A three-helix minibinder against a VOC domain protein from Actinomycetes

The chemical problem at this site was how to cover a surface made mostly of beta strands with a helical binder. The target, a VOC domain-containing protein from Actinomycetes, offers aromatic and aliphatic side chains here, interspersed with charged groups and exposed backbone. Covering the greasy parts costs a binder something whenever it also leaves a polar group without a partner.

The target sequence: MTPPFVFMDLRTADVGASRRFYTELFDWTVADVPAGPAAVPMFVDTDGPWGGFTELAGDDDRRPQWIPYATVTGLEDTTKRAIRLGASIVRPRVDLPVGSVIVIQDPAGATIALWEPAAPSSTS

The 65-residue starting design: MNKEMFLLSLAIFLYQVAARDDLVFDSDDLREFFEKIRSIEAKSPEEFREAAFKELSEFLERRRQ

Backbone model:
């Protein structure tokens, strides 16, 4: 039995405060990946990255929270089932070359992202 | 070492960065990037991660041009 969660997005108004809190609480490691003039922080372990940070702007009314990512097979069908079970769409479906994602809220208000990886391709 | 989970996590991370920074990734560029990561020969998980993050950094910088 394999756990479904493969990535965590930490939405925070203060990335520095959050990274200090979690690295001190759990001894988690944050790597800074240079990307031009700025670095992109991510939570990492020996198996690689497992989470990232989304900074909430000062006028952003979204609540700070962790958003787990679960992989799914058949994102369209899973989304239809989620809606039948009472979910609402928080972020509309986005299709990217690396995968497809939709962010939903369960009937009790918890948020989760559903991720379907793109199939590997020998030609692009 | 669990390369499969590493690659999956990188894919989700690239989505997060693309959404945040309004980047568009070409599919051939993504294929080449992941093939480079798969071909990394490292003696330890830490060495693999450092090489992979270097490739990730270079990939992200090219996409800003």
């Amino acid at each position: 039995m394999t756990p479904p969660f493969v990535f965590m997005d930490l939405r925070t108004a203060d990335v520095g405060a959050s990274r200090r809190f979690y690295t001190e609480l759990f001894d988690w490691t944050v790597a800074d990946v240079p990307a031009g003039p700025a670095a992109v922080p991510m939570f990492v372990d020996t198996d690689g990255p497992w989470g990232g940070f989304t900074e909430l702007a000062g006028d952003d009314d979204r609540r700070p929270q962790w958003i787990p990512y679960a992989t799914v097979t058949g994102l369209e069908d899973t989304t239809k089932r989620a809606i039948r079970l009472g979910a609402s769409i928080v972020r509309p479906r986005v299709d990217l070359p690396v995968g497809s994602v939709i962010v939903i809220q369960d009937p009790a208000g918890a948020t989760i992202a559903l991720w379907e990886p793109a199939a590997p391709s020998s030609t692009s | 070492m669990n390369k499969e989970m590493f690659l999956l996590s990188l894919a989700i991370f690239l989505y997060q960065v693309a959404a945040r920074d309004d980047l568009v990734f070409d599919s051939d560029d993504l294929r080449e990037f992941f093939e480079k990561i798969r071909s990394i020969e490292a003696k330890s998980p830490e060495e693999f991660r450092e090489a992979a993050f270097k490739e990730l950094s270079e990939f992200l910088e090219r996409r800003r041009q």

All structures and binding effects described here were computed, and none was measured.

Initially, the binder's first helix lay against target Phe7, Pro49, Tyr69 and Trp115, its second touched target Pro97 and Val98, and its third ran along target residues 31–49. Each variant was built on the working design, the best so far, and compared with it. Mutations always refer to the binder.

The first variant was F6W+L60K. Binder Phe6 had rested on target Asp47, Gly48 and Pro49, and binder Leu60 on target Ala35. The predicted effect was negative, and the pair was dropped. No reliable pose emerged, so neither the larger ring nor the new charge could be singled out.

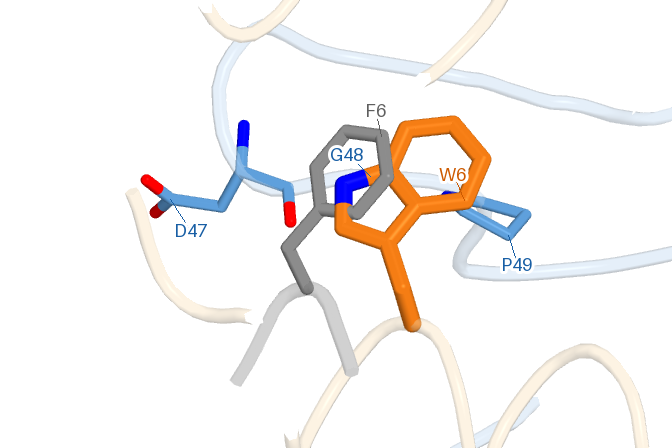
F6W near target Asp47, Gly48 and Pro49, with the old side chain gray, the new one orange and target residues blue. In every panel, a dashed line is a polar contact in that particular model; some don't hold up in repeat predictions, and the text doesn't count them.

L8Q+I12L changed two residues on the first helix. Leu8 had touched target Val6, Trp115 and Pro117, and Ile12 target Phe7, Tyr69 and Trp115. Predicted binding was improved, and this became the working design. Gln8 hydrogen-bonded to Trp115 while still packing on it and Pro117, and Leu12 added target Val6 and Val101 to its predecessor's contacts. Either the polar bond or the better-spread hydrophobic contact could have been responsible.

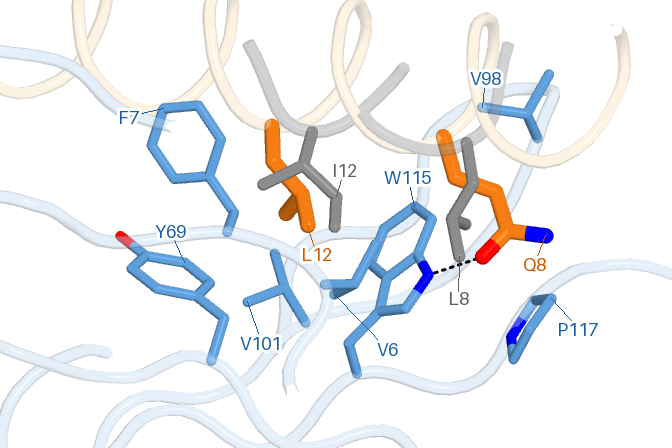
L8Q and I12L with target Val6, Phe7, Tyr69, Val101, Trp115 and Pro117.

A19G removed a binder methyl group that only grazed target Arg91. Predicted binding was essentially unchanged, and alanine stayed. Glycine was just as marginal a neighbor, suggesting that the methyl contributed little.

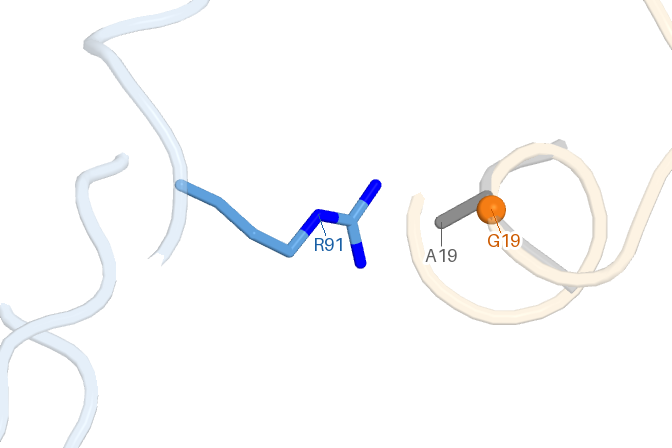
A19G beside target Arg91.

In Q16D+F34Y, binder Gln16 had been hydrogen-bonding to target Thr54 and the Phe53 backbone, while binder Phe34 lay on target Pro97 and Val98. The pair was predicted to destabilize the complex and was discarded. Tyr34 kept the same partners, but Asp16 lost both bonds and sat against target Phe7 and Asp9. Repulsion between the two carboxylates and the missing bonds were the likelier causes, although the mutations were not separated.

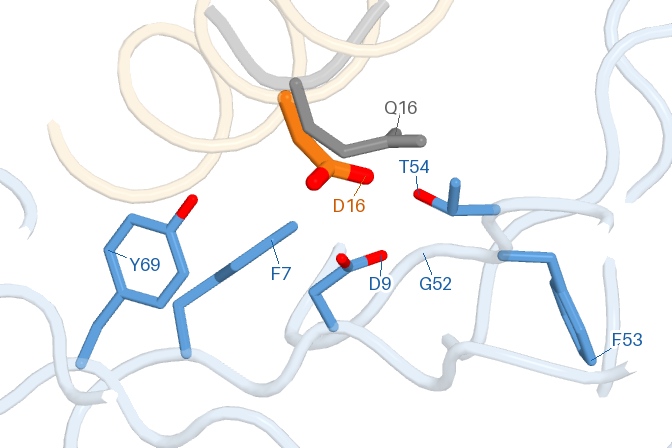
Q16D among target Phe7, Asp9, Phe53 and Thr54.

Y15W enlarged a binder ring that packed on target Tyr69, Val94, Val101 and Val103. The predicted effect was negative, so tyrosine remained. Tryptophan kept all those partners and reached target Arg91, while binder Arg20 left target Thr54. The indole may have fitted awkwardly, but the contacts alone did not explain the loss.

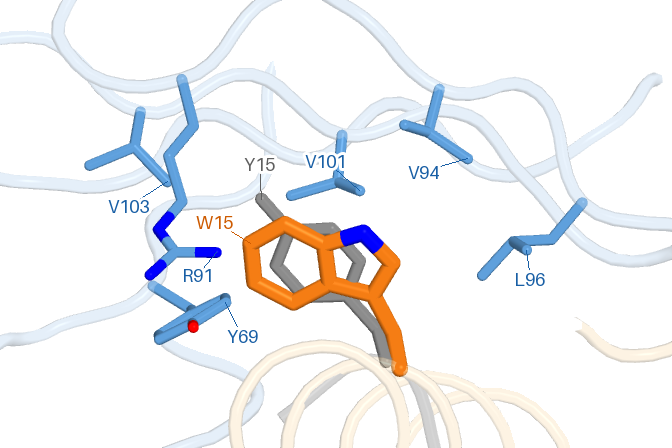
Y15W with target Tyr69, Arg91, Val94, Val101 and Val103.

Y15M+Q65S replaced the same tyrosine along with the binder's terminal glutamine, which had no persistent target contact. Predicted binding was reduced, and neither was kept. Ser65 was equally detached. Met15 touched target Val94, Leu96 and Val101 but lost Tyr69 and Val103, so a flexible chain probably covered this patch less well than a ring.

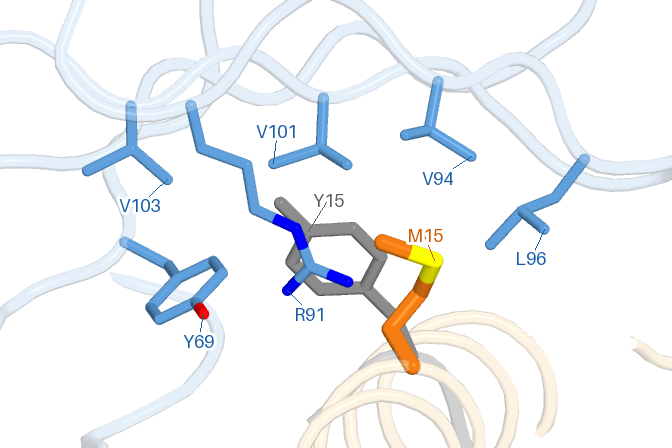
Y15M with target Tyr69, Val94, Leu96, Val101 and Val103.

Next came S9I+L12F. Binder Ser9 had hydrogen-bonded to the backbone of target Pro49, and binder Leu12 sat among target Val6, Phe7, Tyr69, Val101 and Trp115. This variant was set aside because predicted binding was reduced. Ile9 packed on Phe7 and Pro49 without the hydrogen bond, Phe12 lost Val101, and binder Gln16 exchanged its bond to the target Phe53 backbone for one to Asp9. The added bulk may have shifted the helix.

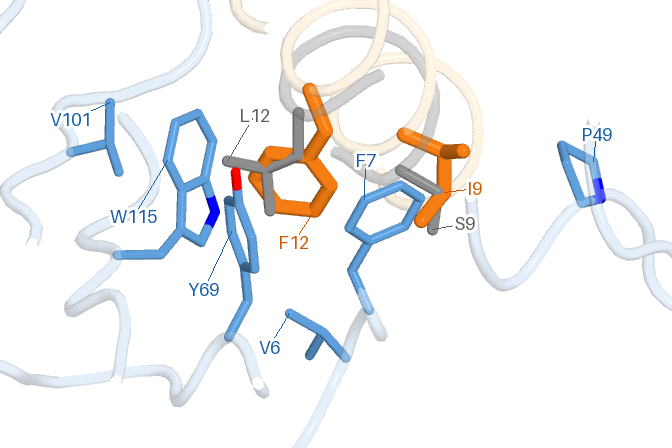
S9I and L12F with target Val6, Phe7, Pro49, Tyr69, Val101 and Trp115.

A11K lengthened a binder residue that lightly brushed target Leu96, Val98 and Trp115. The predicted effect was strongly negative, and alanine was retained. The complex could not be modelled with confidence; plausibly, a long charged chain had nowhere to go among these hydrophobic neighbors.

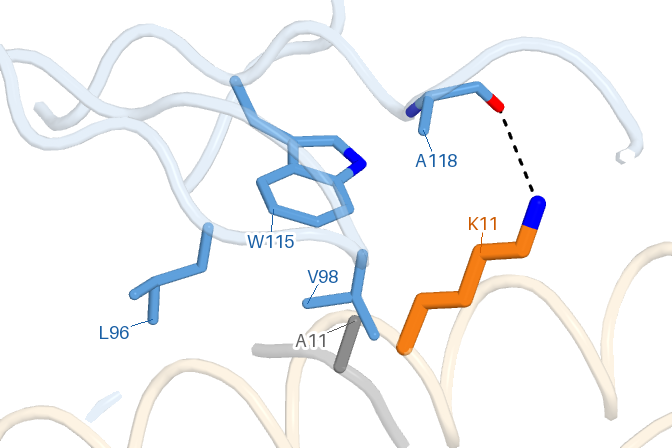
A11K near target Leu96, Val98 and Trp115.

Y15Q+R49L combined a change at the binder tyrosine on the Tyr69 and valine patch with one at binder Arg49, which packed on target Thr46 and hydrogen-bonded to its backbone. Predicted binding was reduced, and both were rejected. Gln15 touched target Arg91, Val94 and Val101 but missed Tyr69 and Val103, while Leu49 hardly reached the target loop. Either loss could have mattered.

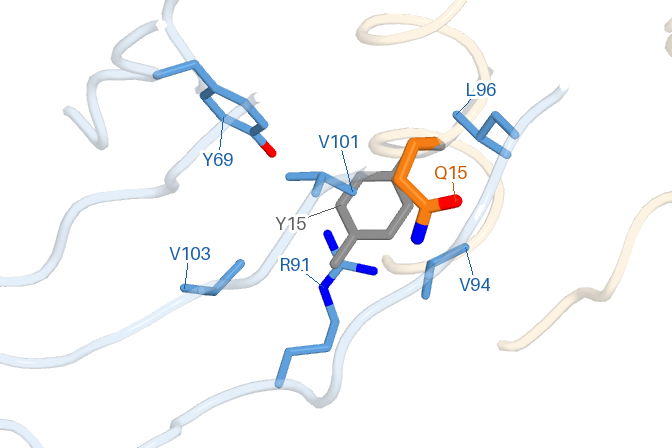
Y15Q with target Tyr69, Arg91, Val94, Val101 and Val103.

Y15R put a positive charge in place of that ring on target Tyr69 and the valines. It was predicted to destabilize the complex and went no further. Arg15 hydrogen-bonded to Tyr69, but packed only on target Val101 and lay near target Arg91. The new bond apparently could not repay the lost packing and the repulsion.

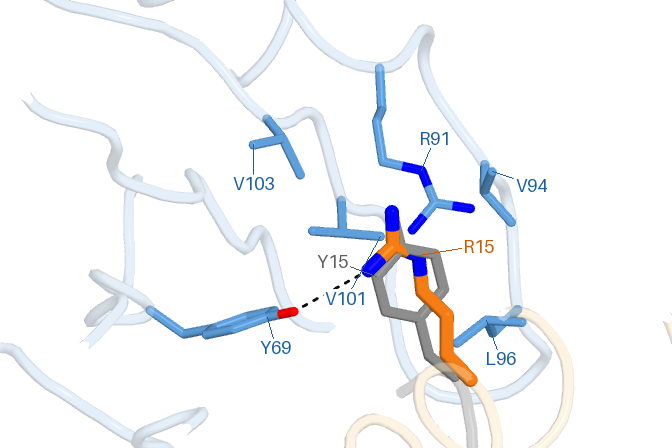
Y15R with target Tyr69, Arg91 and Val101.

R20Q neutralized a binder residue that leaned on target Thr54. The predicted effect was positive, and the mutation entered the working design. Gln20 kept that contact and hydrogen-bonded to the target Glu55 backbone; farther away, binder Arg64 bonded to the target Ala35 backbone. The shorter amide seemed better placed than arginine to meet the strand's main chain.

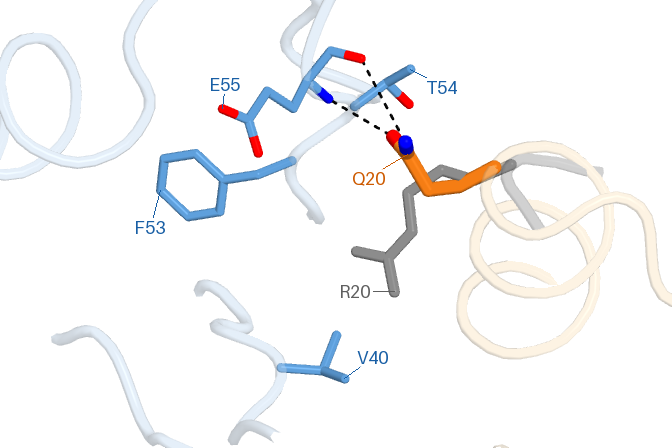
R20Q with target Phe53, Thr54 and Glu55.

A11R returned to the binder alanine just within reach of target Leu96, Val98 and Trp115. Predicted binding was sharply reduced, so the working design stood. Arg11 packed on Trp115, while binder Gln8 lost its hydrogen bond and packing there, as well as its contact with target Pro117. The larger side chain appeared to displace a useful neighbor.

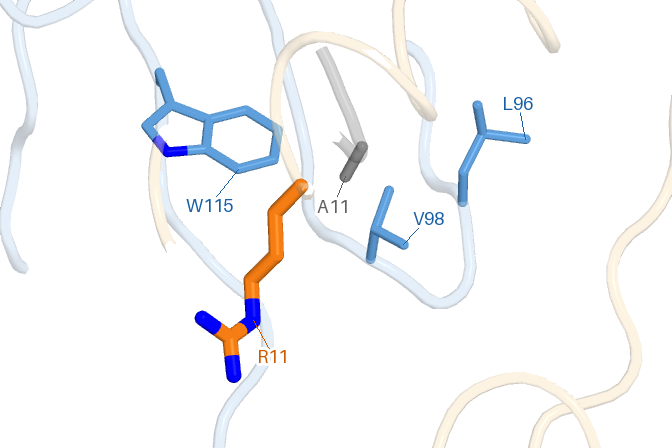
A11R with target Leu96, Val98 and Trp115.

S9K replaced the binder serine bonded to the backbone of target Pro49. It was predicted to stabilize the complex and was carried forward. Lysine gave up that bond but lay along target Val6, Asp47, Gly48, Pro49 and Trp50, and binder Gln20 gained a bond to the target Phe53 backbone. The long, flexible chain probably helped by following this surface. Nearby Asp47 might also have favored its charge, though no salt bridge was seen.

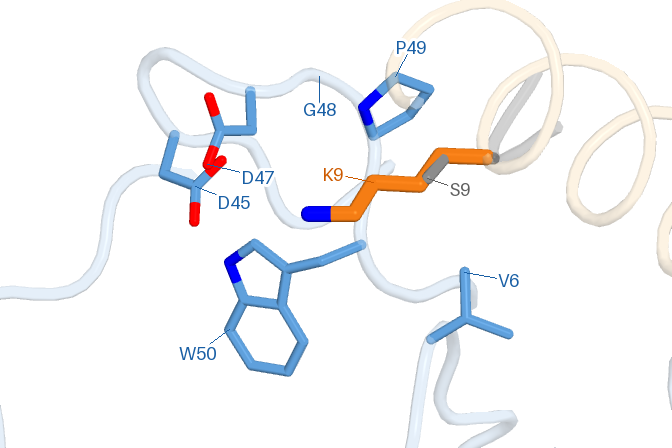
S9K with target Val6, Asp47, Gly48, Pro49 and Trp50.

A11W offered a large aromatic group where binder Ala11 skimmed target Leu96, Val98 and Trp115. Predicted binding was greatly reduced, and the mutation was discarded. Trp11 packed on all three, but binder Lys9, Leu12 and Tyr15 lost target Trp50, Val101 and Val103, respectively. Since lysine and arginine had fared similarly, size looked like the common problem, with bulk perhaps propping the helix away from the sheet.

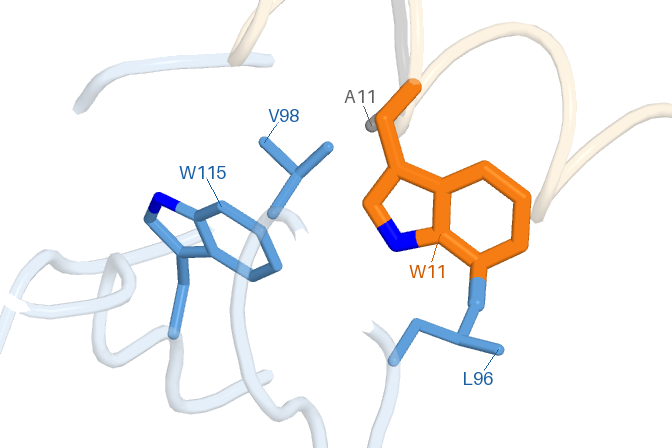
A11W with target Leu96, Val98 and Trp115.

F53Y+E61T altered the binder's third helix, where Phe53 touched target Met42, Val44 and Pro49, and Glu61 touched target Pro34 and Ala35. Predicted binding was improved, and both joined the working design. Tyr53 retained only Met42, whereas Thr61 hydrogen-bonded to the backbone of target Pro34 and Gly36 and packed on Ala35 and Gly36. Those bonds offered the more obvious explanation, but threonine was never tested alone.

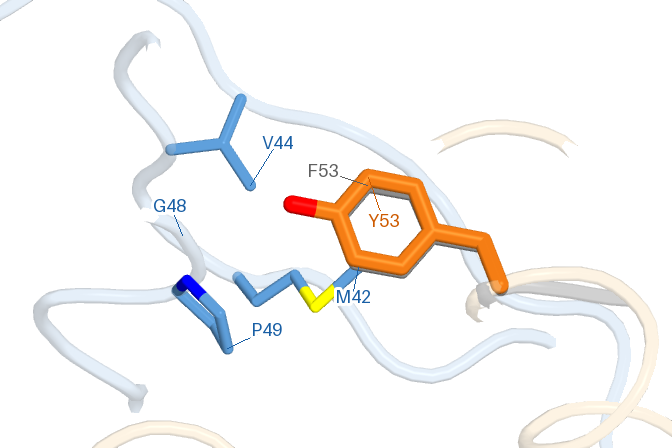
F53Y with target Met42, Val44 and Pro49.

Y15F+R64M removed the hydroxyl from the binder ring on target Tyr69 and the valines, and replaced binder Arg64, then bonded to the backbone of target Ala35 and Ala38. The predicted effect was about neutral, and the pair was not adopted. Phe15 kept all of tyrosine's partners, while Met64 made only glancing contacts. Unless the mutations offset each other, neither the hydroxyl nor the arginine's bonds mattered much.

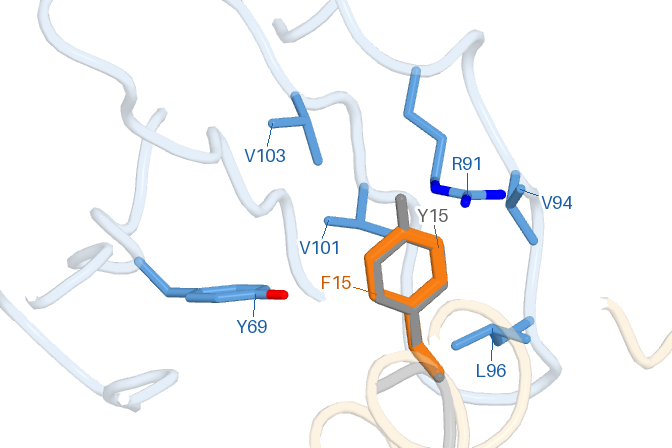
Y15F with target Tyr69, Val94, Val101 and Val103.

F6L exchanged the binder ring lying on target Gly48 and Pro49 for a branched chain. The predicted effect was negative, and phenylalanine stayed. Leu6 scarcely met those residues, and binder Leu12 lost target Val101. A flat ring probably suited the exposed glycine and proline surface better.

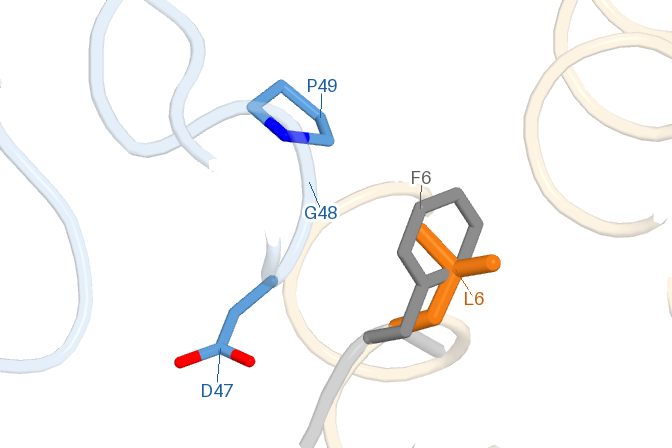
F6L with target Asp47, Gly48 and Pro49.

In L7V+K9F, binder Leu7 had been at the fringe of target Val98, and binder Lys9 lay along target Val6, Gly48, Pro49 and Trp50. Together they were predicted to destabilize the complex and were not kept. Val7 packed on Val98, and Phe9 on target Phe7, Met42, Pro49, Trp50 and Gly51, but binder Phe6, Phe13 and Tyr15 each lost a partner. The rigid ring may have gained its contacts at their expense, though valine's role was unresolved.

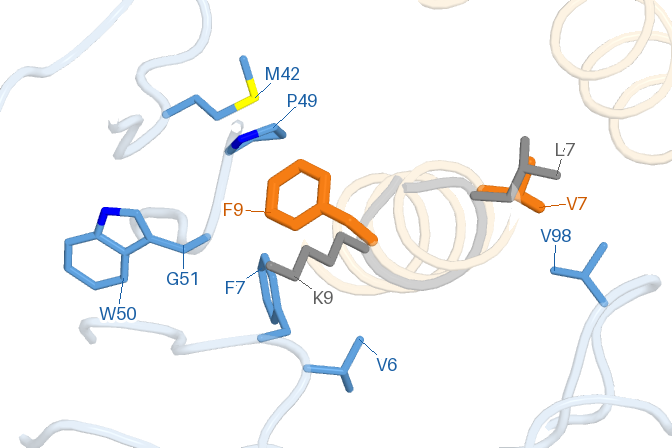
L7V and K9F with target Phe7, Met42, Pro49, Trp50, Gly51 and Val98.

A19S+R38K changed two peripheral binder residues, Ala19 just touching target Arg91 and Arg38 just touching target Val98. Predicted binding was unchanged, or nearly so, and the working design was retained. Ser19 remained marginal and Lys38 made no lasting contact, consistent with both lying outside the core interface.

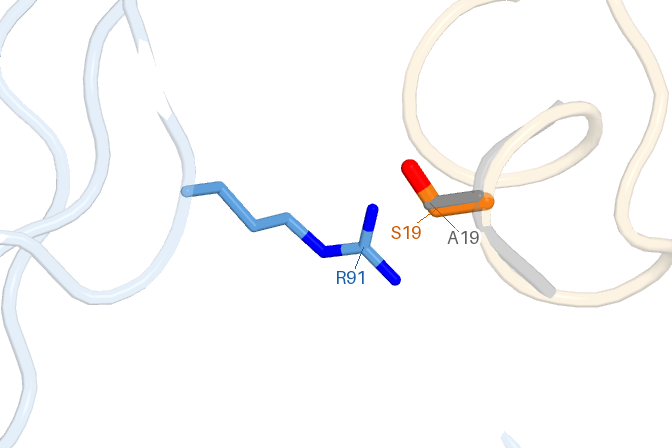
A19S beside target Arg91.

The best design overall carried L8Q+S9K+I12L+R20Q+F53Y+E61T. Its predicted binding was greatly improved over the start, and its interface was modelled with confidence.

Its sequence: MNKEMFLQKLALFLYQVAAQDDLVFDSDDLREFFEKIRSIEAKSPEEFREAAYKELSEFLTRRRQ

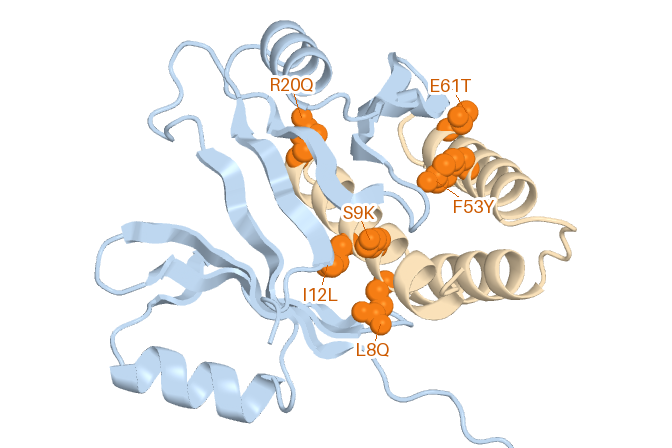
The final complex, with the target pale blue, the binder pale orange and side chains that differ from the start as orange spheres.

For this target, the predictions favor a closely seated first helix with a hydrophobic center. That means leucine at binder position 12 among target Phe7, Tyr69 and Trp115, a six-membered aromatic ring at 15 on target Tyr69 and the valines, and phenylalanine at 6 on target Gly48 and Pro49. Binder Phe13, never varied, covered target Phe7, Val40, Met42 and Pro49. Position 11 is best kept as small as alanine, and position 9 suits a long, flexible lysine.

Around that center, the predictions favor neutral hydrogen-bonding groups: glutamine at binder position 8 for target Trp115, glutamines at 16 and 20 for the target strand from Phe53 to Glu55, and threonine at 61 for the target backbone at Pro34 and Gly36. The evidence for 8, 12, 16 and 61 came from paired mutations and is less certain, while position 19 tolerated the small residues tried. The predictions argue against bulk at 11, an acid beside target Asp9, a base at 15 beside target Arg91, and large side chains that win contacts by unseating their neighbors.